Mutating a minibinder against an anti-sigma factor antagonist

The target is an anti-sigma factor antagonist from Microbacteriaceae.

Target sequence: MDVTVSYEEGLIIAGIAGRFDVHSVEAFRDAVLERIDAARPNVVVDLSQVDFMDASALASLVNTLKATMAHHGSIVLANVSESARIILELTRLDQVFDQIEATGEAQRELRLAA

Starting binder sequence: EFRERLRRILFAVLYAFAVLSGIDYDPILEEIDRMEREGASDAEAARYGERKLKDVPGFEELLEDMIEELEEEERQ

Backbone model:
């Protein structure tokens, strides 16, 4: 499955593997974007296994950011792969999203802070 | 503040849209700067940018939604 999710207290953790494009975006919307609410206003998106992103994926990430803002939460991009970083930097959207290099410690910290 | 953060994200989205469309953003930015110097609101400037960029799928709905949200915030 291209999108994996874990629903934690205050937090949704998602991982995308392979291509983050129109096909993955539908699954991401259903599993993440549609699930953001007052109980889970925060999102971590692990992009470590992404080897391609397009405009639909970028729009999906911005929509997720908007949803977290509406619930006073945050989105963080974790372990951004070189492929994903290139398009984020090209579009300057890397300046919009907080990014971490996910060690196990950093991911645990985000889950607890949420 | 929420309005200022929404504004920053909106203009970042306009830039990304232009880049992905292969459109030169510099003349659009110059006109947006002129509009703001003449007293245009951020939403008015973003509407101008939207009109120059309208034909690219993927960001169109997002951009319209964000502009409408900013317009609502400016009315408050």
């Amino acid at each position: 499955m291209d999108v994996t999710v874990s629903y934690e207290e205050g937090l949704i953790i998602a991982g995308i593997a392979g291509r983050f494009d129109v096909h993955s975006v539908e699954a991401f919307r259903d599993a993440v974007l549609e699930r953001i609410d007052a109980a889970r206003p925060n999102v971590v998106v692990d992009l470590s296994q992404v080897d391609f992103m397009d405009a639909s994926a970028l729009a999906s990430l911005v929509n997720t950011l908007k949803a977290t803002m509406a619930h006073h939460g945050s989105i963080v991009l974790a372990n951004v792969s070189e492929s994903a970083r290139i398009i984020l930097e090209l579009t300057r959207l890397d300046q919009v999203f907080d990014q971490i290099e996910a060690t196990g410690e950093a991911q645990r910290e985000l889950r607890l802070a949420a | 503040e929420f309005r200022e953060r929404l504004r920053r994200i909106l203009f970042a989205v306009l830039y990304a849209f232009a880049v992905l469309s292969g459109i030169d953003y510099d003349p659009i930015l110059e006109e947006i700067d002129r509009m703001e110097r003449e007293g245009a609101s951020d939403a008015e400037a973003a509407r101008y940018g939207e009109r120059k960029l309208k034909d690219v799928p993927g960001f169109e709905e997002l951009l319209e939604d964000m502009i409408e949200e900013l317009e609502e915030e400016e009315r408050q």

Every structure and binding outcome here is a computed prediction, and none has been measured.

The first mutant carries L6→M, V19→A, L20→E and M66→L, and is expected to form a much weaker complex than its parent, the starting binder. It has no reliable modelled position on the target. In the parent, V19 and L20 of helix 1 rest against target L90, A55 and T91, so shrinking one and charging the other probably spoils a largely nonpolar contact.

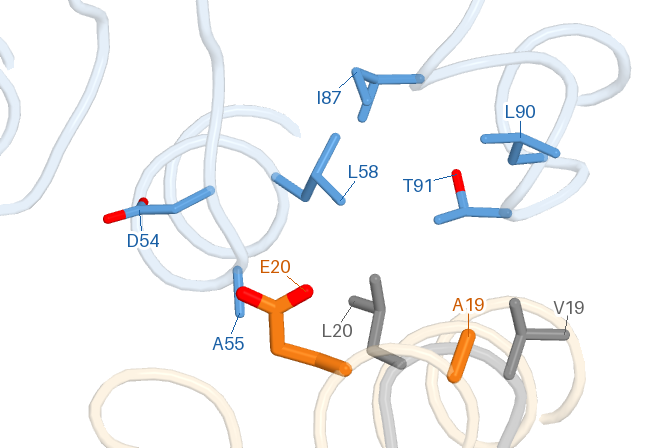
L20→E and V19→A near target A55, L90 and T91, with old side chains gray, new ones orange and target residues blue, as in all close-ups. Here and below, any dashes link polar atoms that lie close in one sampled model; some don't hold up in repeat predictions, and the text doesn't count them.

The A16→F, V19→T, G58→Y mutant should bind far less avidly than the parent. Its placement is uncertain. The binder's small A16 sits against target T91 and L93, where a phenyl ring may not fit. Threonine also adds polarity beside target L90, and tyrosine may restrict the loop at binder position 58.

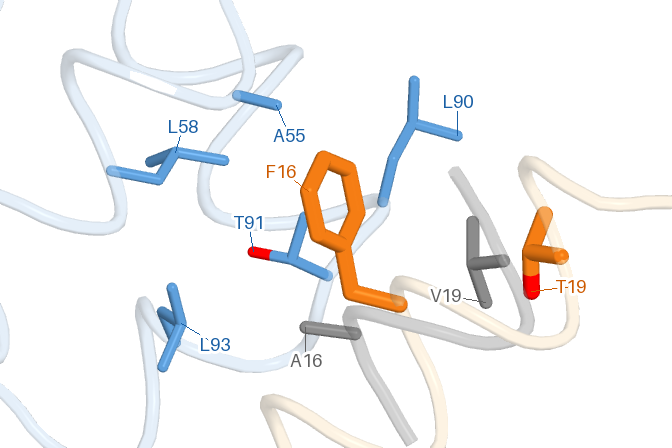
A16→F and V19→T near target L90, T91 and L93.

With V13→M, Y15→E and E69→Q, the design is predicted to be a much worse binder. M13 still meets target V62, and E15 forms a salt bridge with target R92 but loses the tyrosine's contact with target T91. Q69 gives up the salt bridge to target K66, which binder D65 takes over. The new charge pairs apparently cannot repay what is lost.

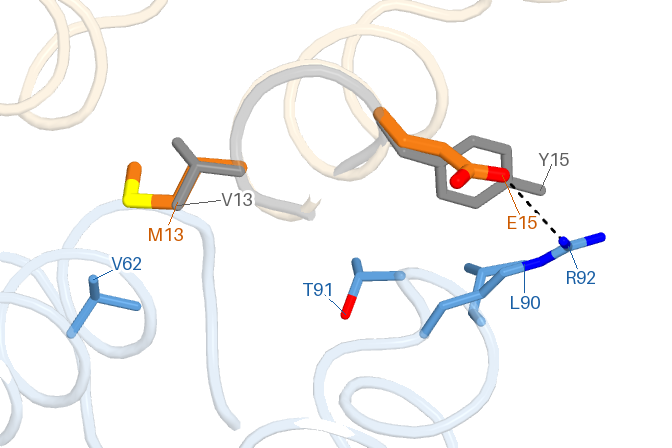
Y15→E and V13→M near target V62, T91 and R92.

Combining V19→S, F59→V and L62→I is expected to weaken the complex greatly. No dependable pose emerges. The parent's loop residue F59 covers target A55, L58 and A59, while L62 in helix 4 meets target A59 and V62. The β-branched replacements may fit these surfaces poorly, and serine offers target L90 little nonpolar surface.

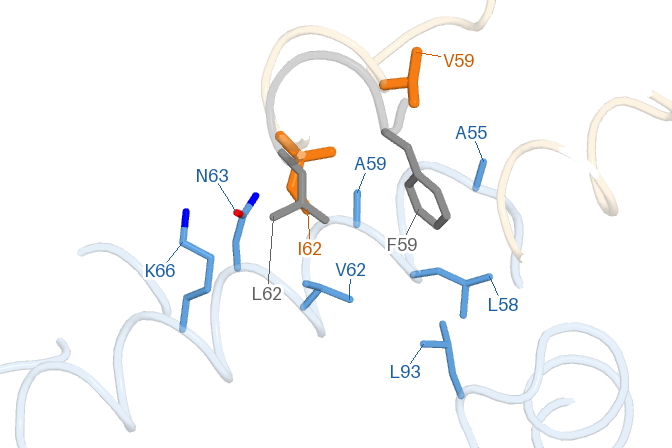
L62→I and F59→V near target A55, L58, A59 and V62.

The V13→H, V19→A, L62→Q, M66→E mutant should hold the target far less tightly than the parent. The model cannot place it with confidence. Binder V13 and L62 both touch target V62, and making them polar plausibly deprives that valine of its hydrophobic partners.

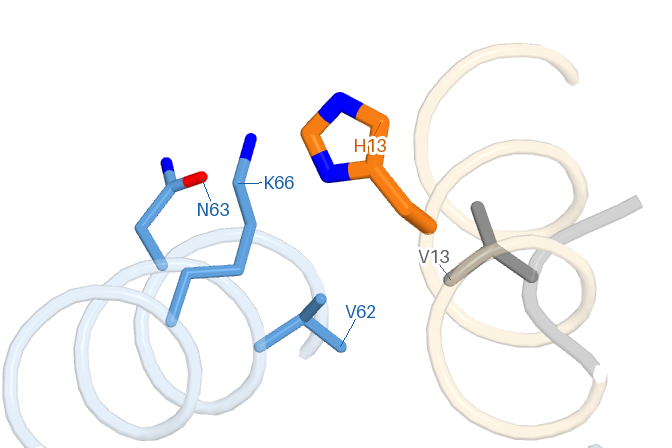
V13→H near target V62, N63 and K66.

F2→R, Y15→L, A16→L and F59→L together give a much poorer predicted binder. Its orientation is unresolved. Leucine cannot make Y15's hydrogen bond to target R92, and at position 16 it may crowd target T91 and L93. Arginine also replaces the ring that lay against target M69.

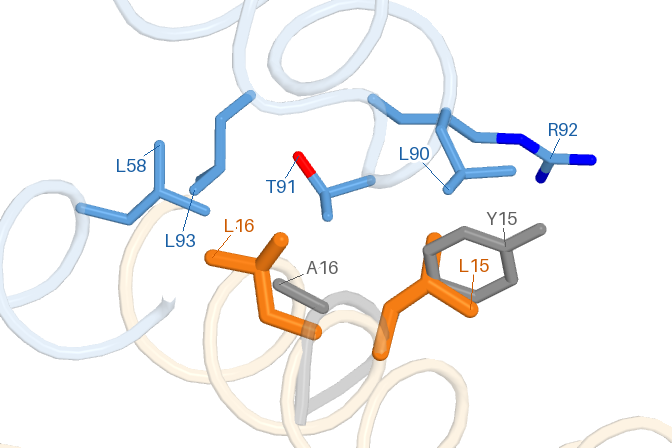
A16→L and Y15→L, laid onto the parent's pose, near target T91, R92 and L93.

The set I9→F, L62→Q and M66→K is expected to destabilize the complex severely. No trustworthy arrangement is found. The parent's I9 nestles against target L65 and M69, where a rigid ring may be awkward. The new lysine would also face target K66, bringing like charges together.

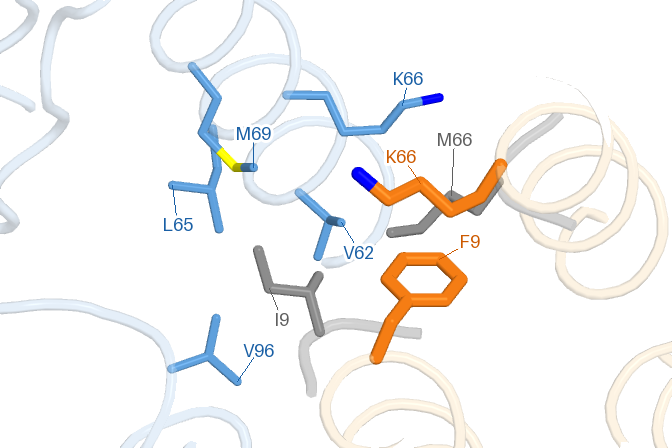
I9→F and M66→K, laid onto the parent's pose, near target L65, K66 and M69.

The I9→L, A16→I, L20→K, D65→N mutant should bind much less avidly. Without a reliable pose, the cause can only be inferred. The changes at binder positions 9 and 65 are chemically mild, so suspicion falls on the added bulk at 16 and the charge at 20, both beside target T91.

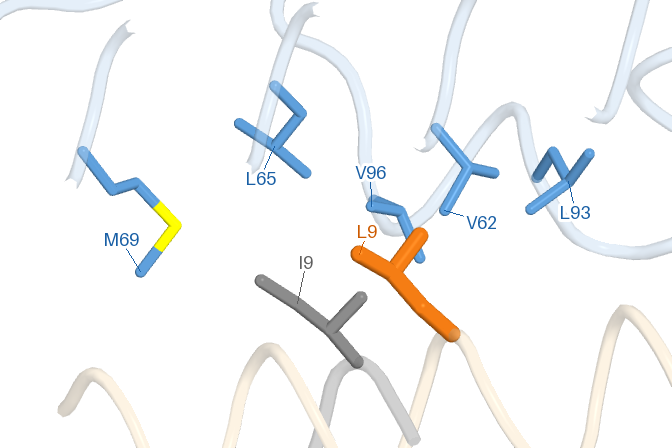
I9→L near target V62, L65 and M69.

With F2→Y, L62→M and E69→K, predicted binding is far worse than the parent's. Y2 and M62 keep their predecessors' contacts, and contact with target L58 passes from binder F59 to L20. K69, however, loses the salt bridge to target K66. Although binder D65 pairs with that lysine instead, the charge reversal is a likely cost.

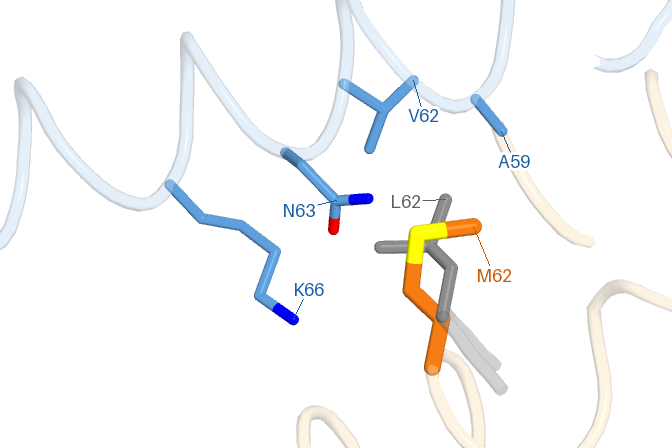
L62→M near target A59, V62 and N63.

Introducing R5→D, L6→Y and M66→E is expected to weaken the complex sharply. The binder finds no convincing position. The parent's R5 lies along target M69, a contact that a short aspartate would struggle to keep. Glutamate at 66 might attract target K66, but nothing suggests that this makes up for the other changes.

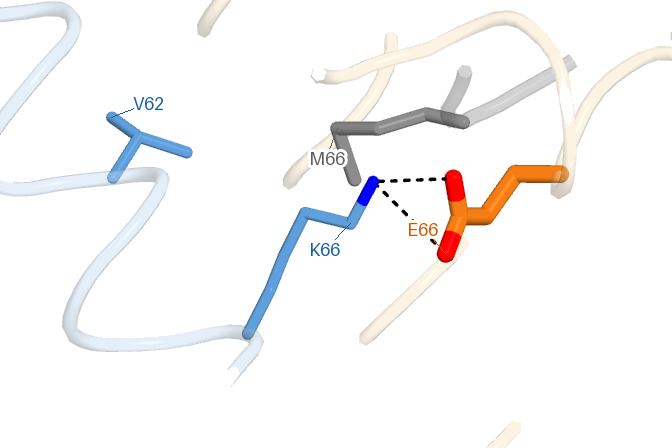
M66→E near target V62 and K66.

The F2→Y, L6→Q, I9→M, F59→L mutant should bind far less tightly. Yet Y2 gains a hydrogen bond to target H72, and M9 extends its reach to target V62 and K66. Q6 only grazes target M69, as the leucine did, while L59 loses target L58. These contacts do not explain so large a drop.

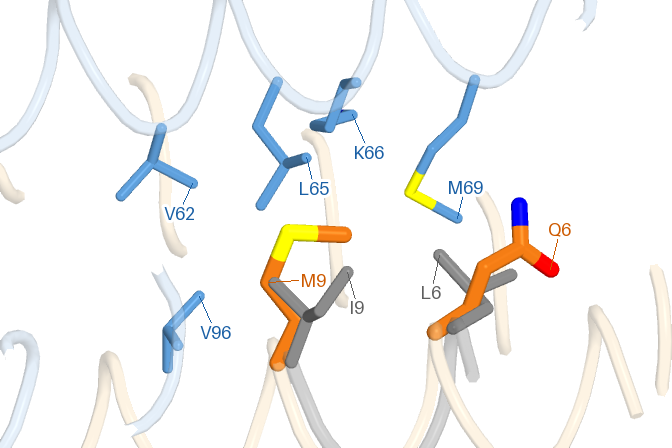
I9→M and L6→Q near target V62, L65, K66 and M69.

L6→Y, A12→P, A16→L and G58→A make a much worse predicted binder. Its pose is indeterminate. The parent's A12 lies within helix 1, just brushing target L93 and V96. Proline lacks the backbone NH needed for helical hydrogen bonding and may kink this helix, while leucine again enlarges position 16.

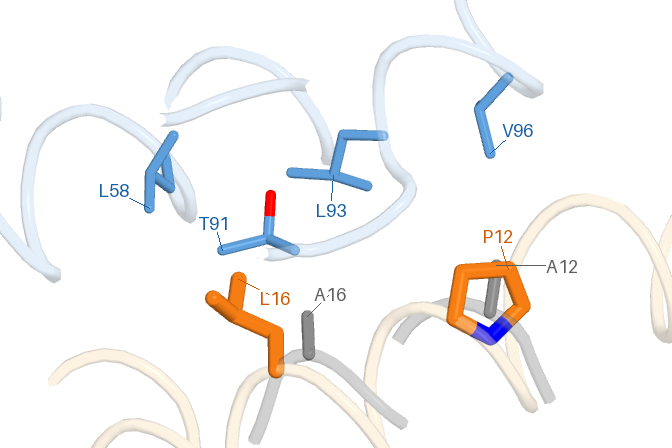
A16→L and A12→P near target T91, L93 and V96.

The combination F17→Q, P57→A and F59→M is expected to strengthen the complex. Position 17 has no lasting target contact before or after. In the loop, A57 now lightly touches target A55 and S56, while M59 keeps only target A55 of the phenylalanine's partners. The contacts do not account for the gain, though a more adaptable loop might. All three mutations are carried forward in the new parent.

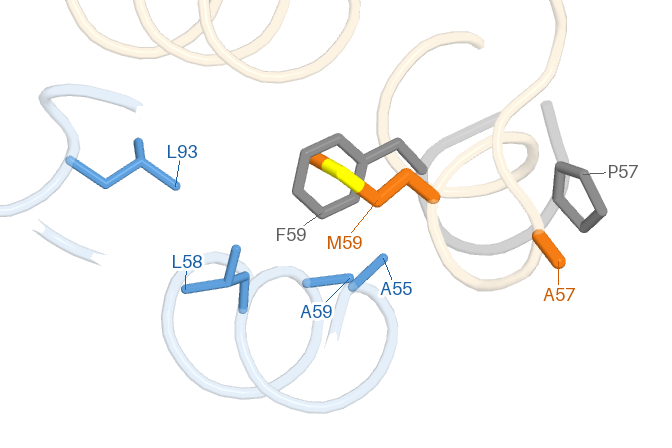
F59→M and P57→A near target A55, L58 and A59.

The D24→N, I32→A, E72→R mutant should bind much less avidly than this parent. It cannot be placed reliably, although none of the three original residues steadily touches the target. The effect may be indirect: trimming I32 in helix 2, for example, could loosen the binder's own fold.

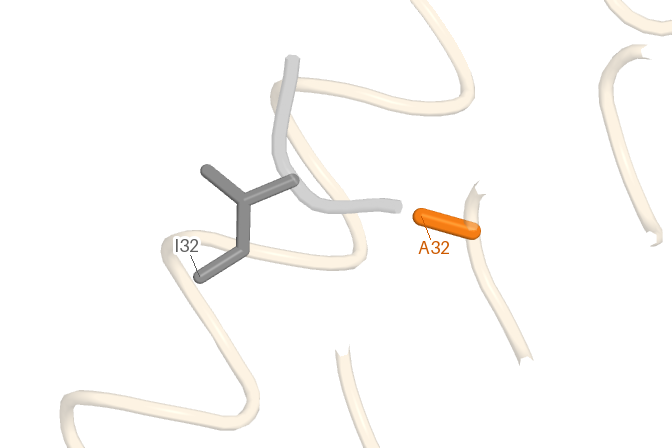
I32→A, laid onto the parent's pose, with no target residue close enough to be drawn.

With A16→L, V19→A, L62→F and E69→Q, the predicted binder is far poorer. No firm pose results. The mutations add bulk against target T91 and L93 and against target A59 and V62, withdraw nonpolar surface from target L90, and remove a charge partner of target K66. Any of these could contribute.

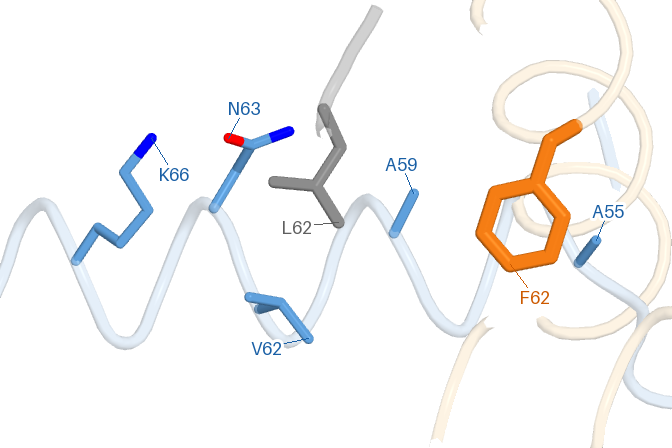
L62→F, laid onto the parent's pose, near target A59, V62 and N63.

Together, L6→I, A12→V and M66→L are expected to weaken the complex. I6 sits more fully against target M69, V12 engages target R92, L93 and V96, and L66 still meets target K66. However, binder V13 loses target V62, and Y15 loses its hydrogen bond to target R92. The larger residue at 12 may nudge helix 1 out of its seat.

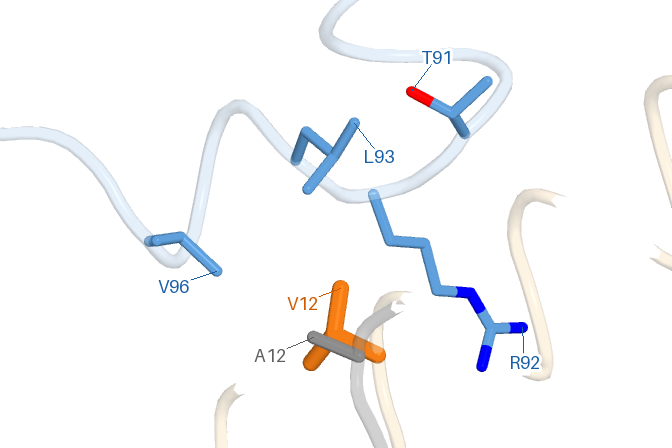
A12→V near target R92, L93 and V96.

The A12→V, G58→Y, E69→Y mutant should bind far less avidly than the parent. Its position on the target is unclear. Besides enlarging position 12, it puts a ring where the binder's G58 skims target A55, S56 and A59, and removes the carboxylate that pairs with target K66. Crowding and lost attraction may both matter.

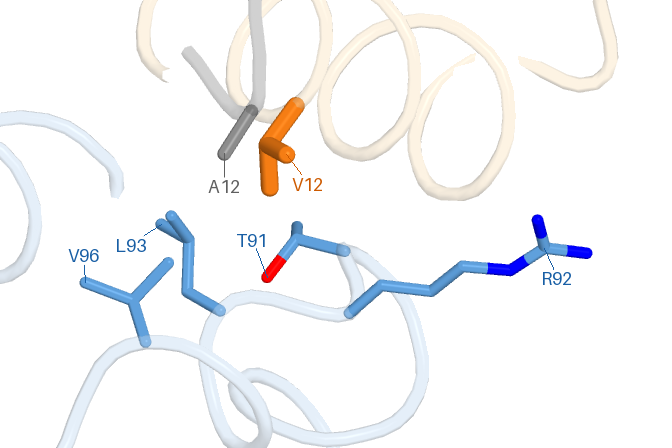
A12→V, laid onto the parent's pose, near target R92, L93 and V96.

With F2→Y, I9→L, E30→R and D42→A, the design is predicted to bind better than the parent. Y2 keeps target M69 and adds target A70, while L9 keeps target L65 and trades target M69 for V62 and K66. Binder L20 now reaches target I87, and binder M66 reaches target V62. Positions 30 and 42 stay clear of the target. Closer nonpolar packing may explain the gain, but no single mutation can take the credit. All four are kept.

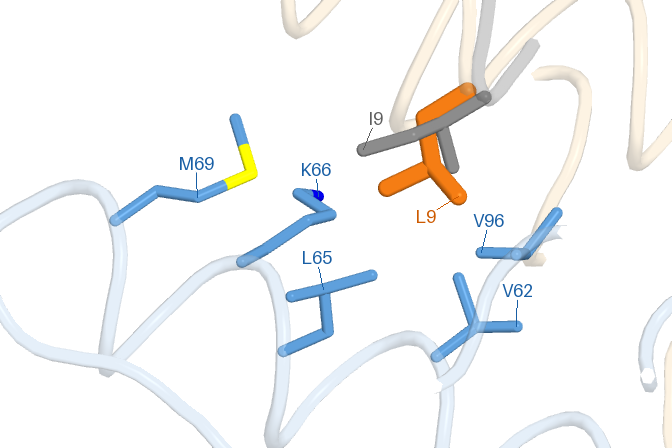
I9→L near target V62, L65, K66 and M69.

This mutant is the best design overall, with a confidently modelled interface and predicted binding far better than the start. It carries F2→Y, I9→L, F17→Q, E30→R, D42→A, P57→A and F59→M.

Final binder sequence: EYRERLRRLLFAVLYAQAVLSGIDYDPILREIDRMEREGASAAEAARYGERKLKDVAGMEELLEDMIEELEEEERQ

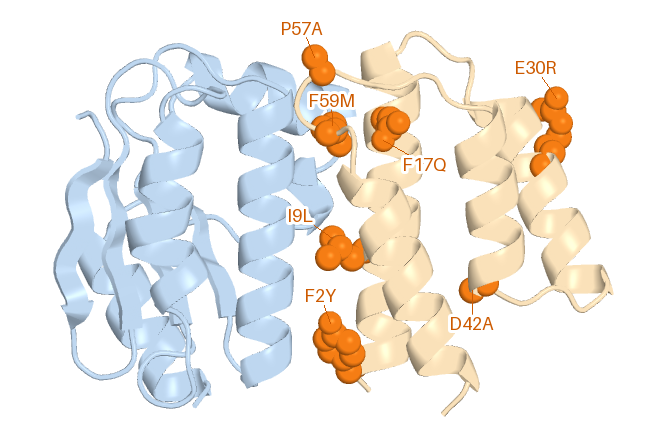
The final complex, with the target pale blue, the binder pale orange and side chains that differ from the start as orange spheres.

The predictions favor a mostly nonpolar binder face built from helix 1, helix 4 and the loop before helix 4. Aliphatic L9, V13, L62 and M66 gather around target V62, while V19 and L20 cover target L90, I87 and T91. A small A16 fits against target T91 and L93, and M59 meets target A55. An aromatic residue at 2 and the long side chain of R5 lie against target M69. Two polar contacts complete the interface: Y15 hydrogen-bonds to target R92, and E69 forms a salt bridge with target K66.

Because the mutations came in groups, the cautions are inferences. The predictions disfavor enlarging binder A12, A16 or G58, shrinking V19, putting polar or charged residues at 19, 20 or 62, and replacing Y15 or E69. They also favor protecting the binder's fold away from the interface, and judging a new contact by whether the existing ones survive it.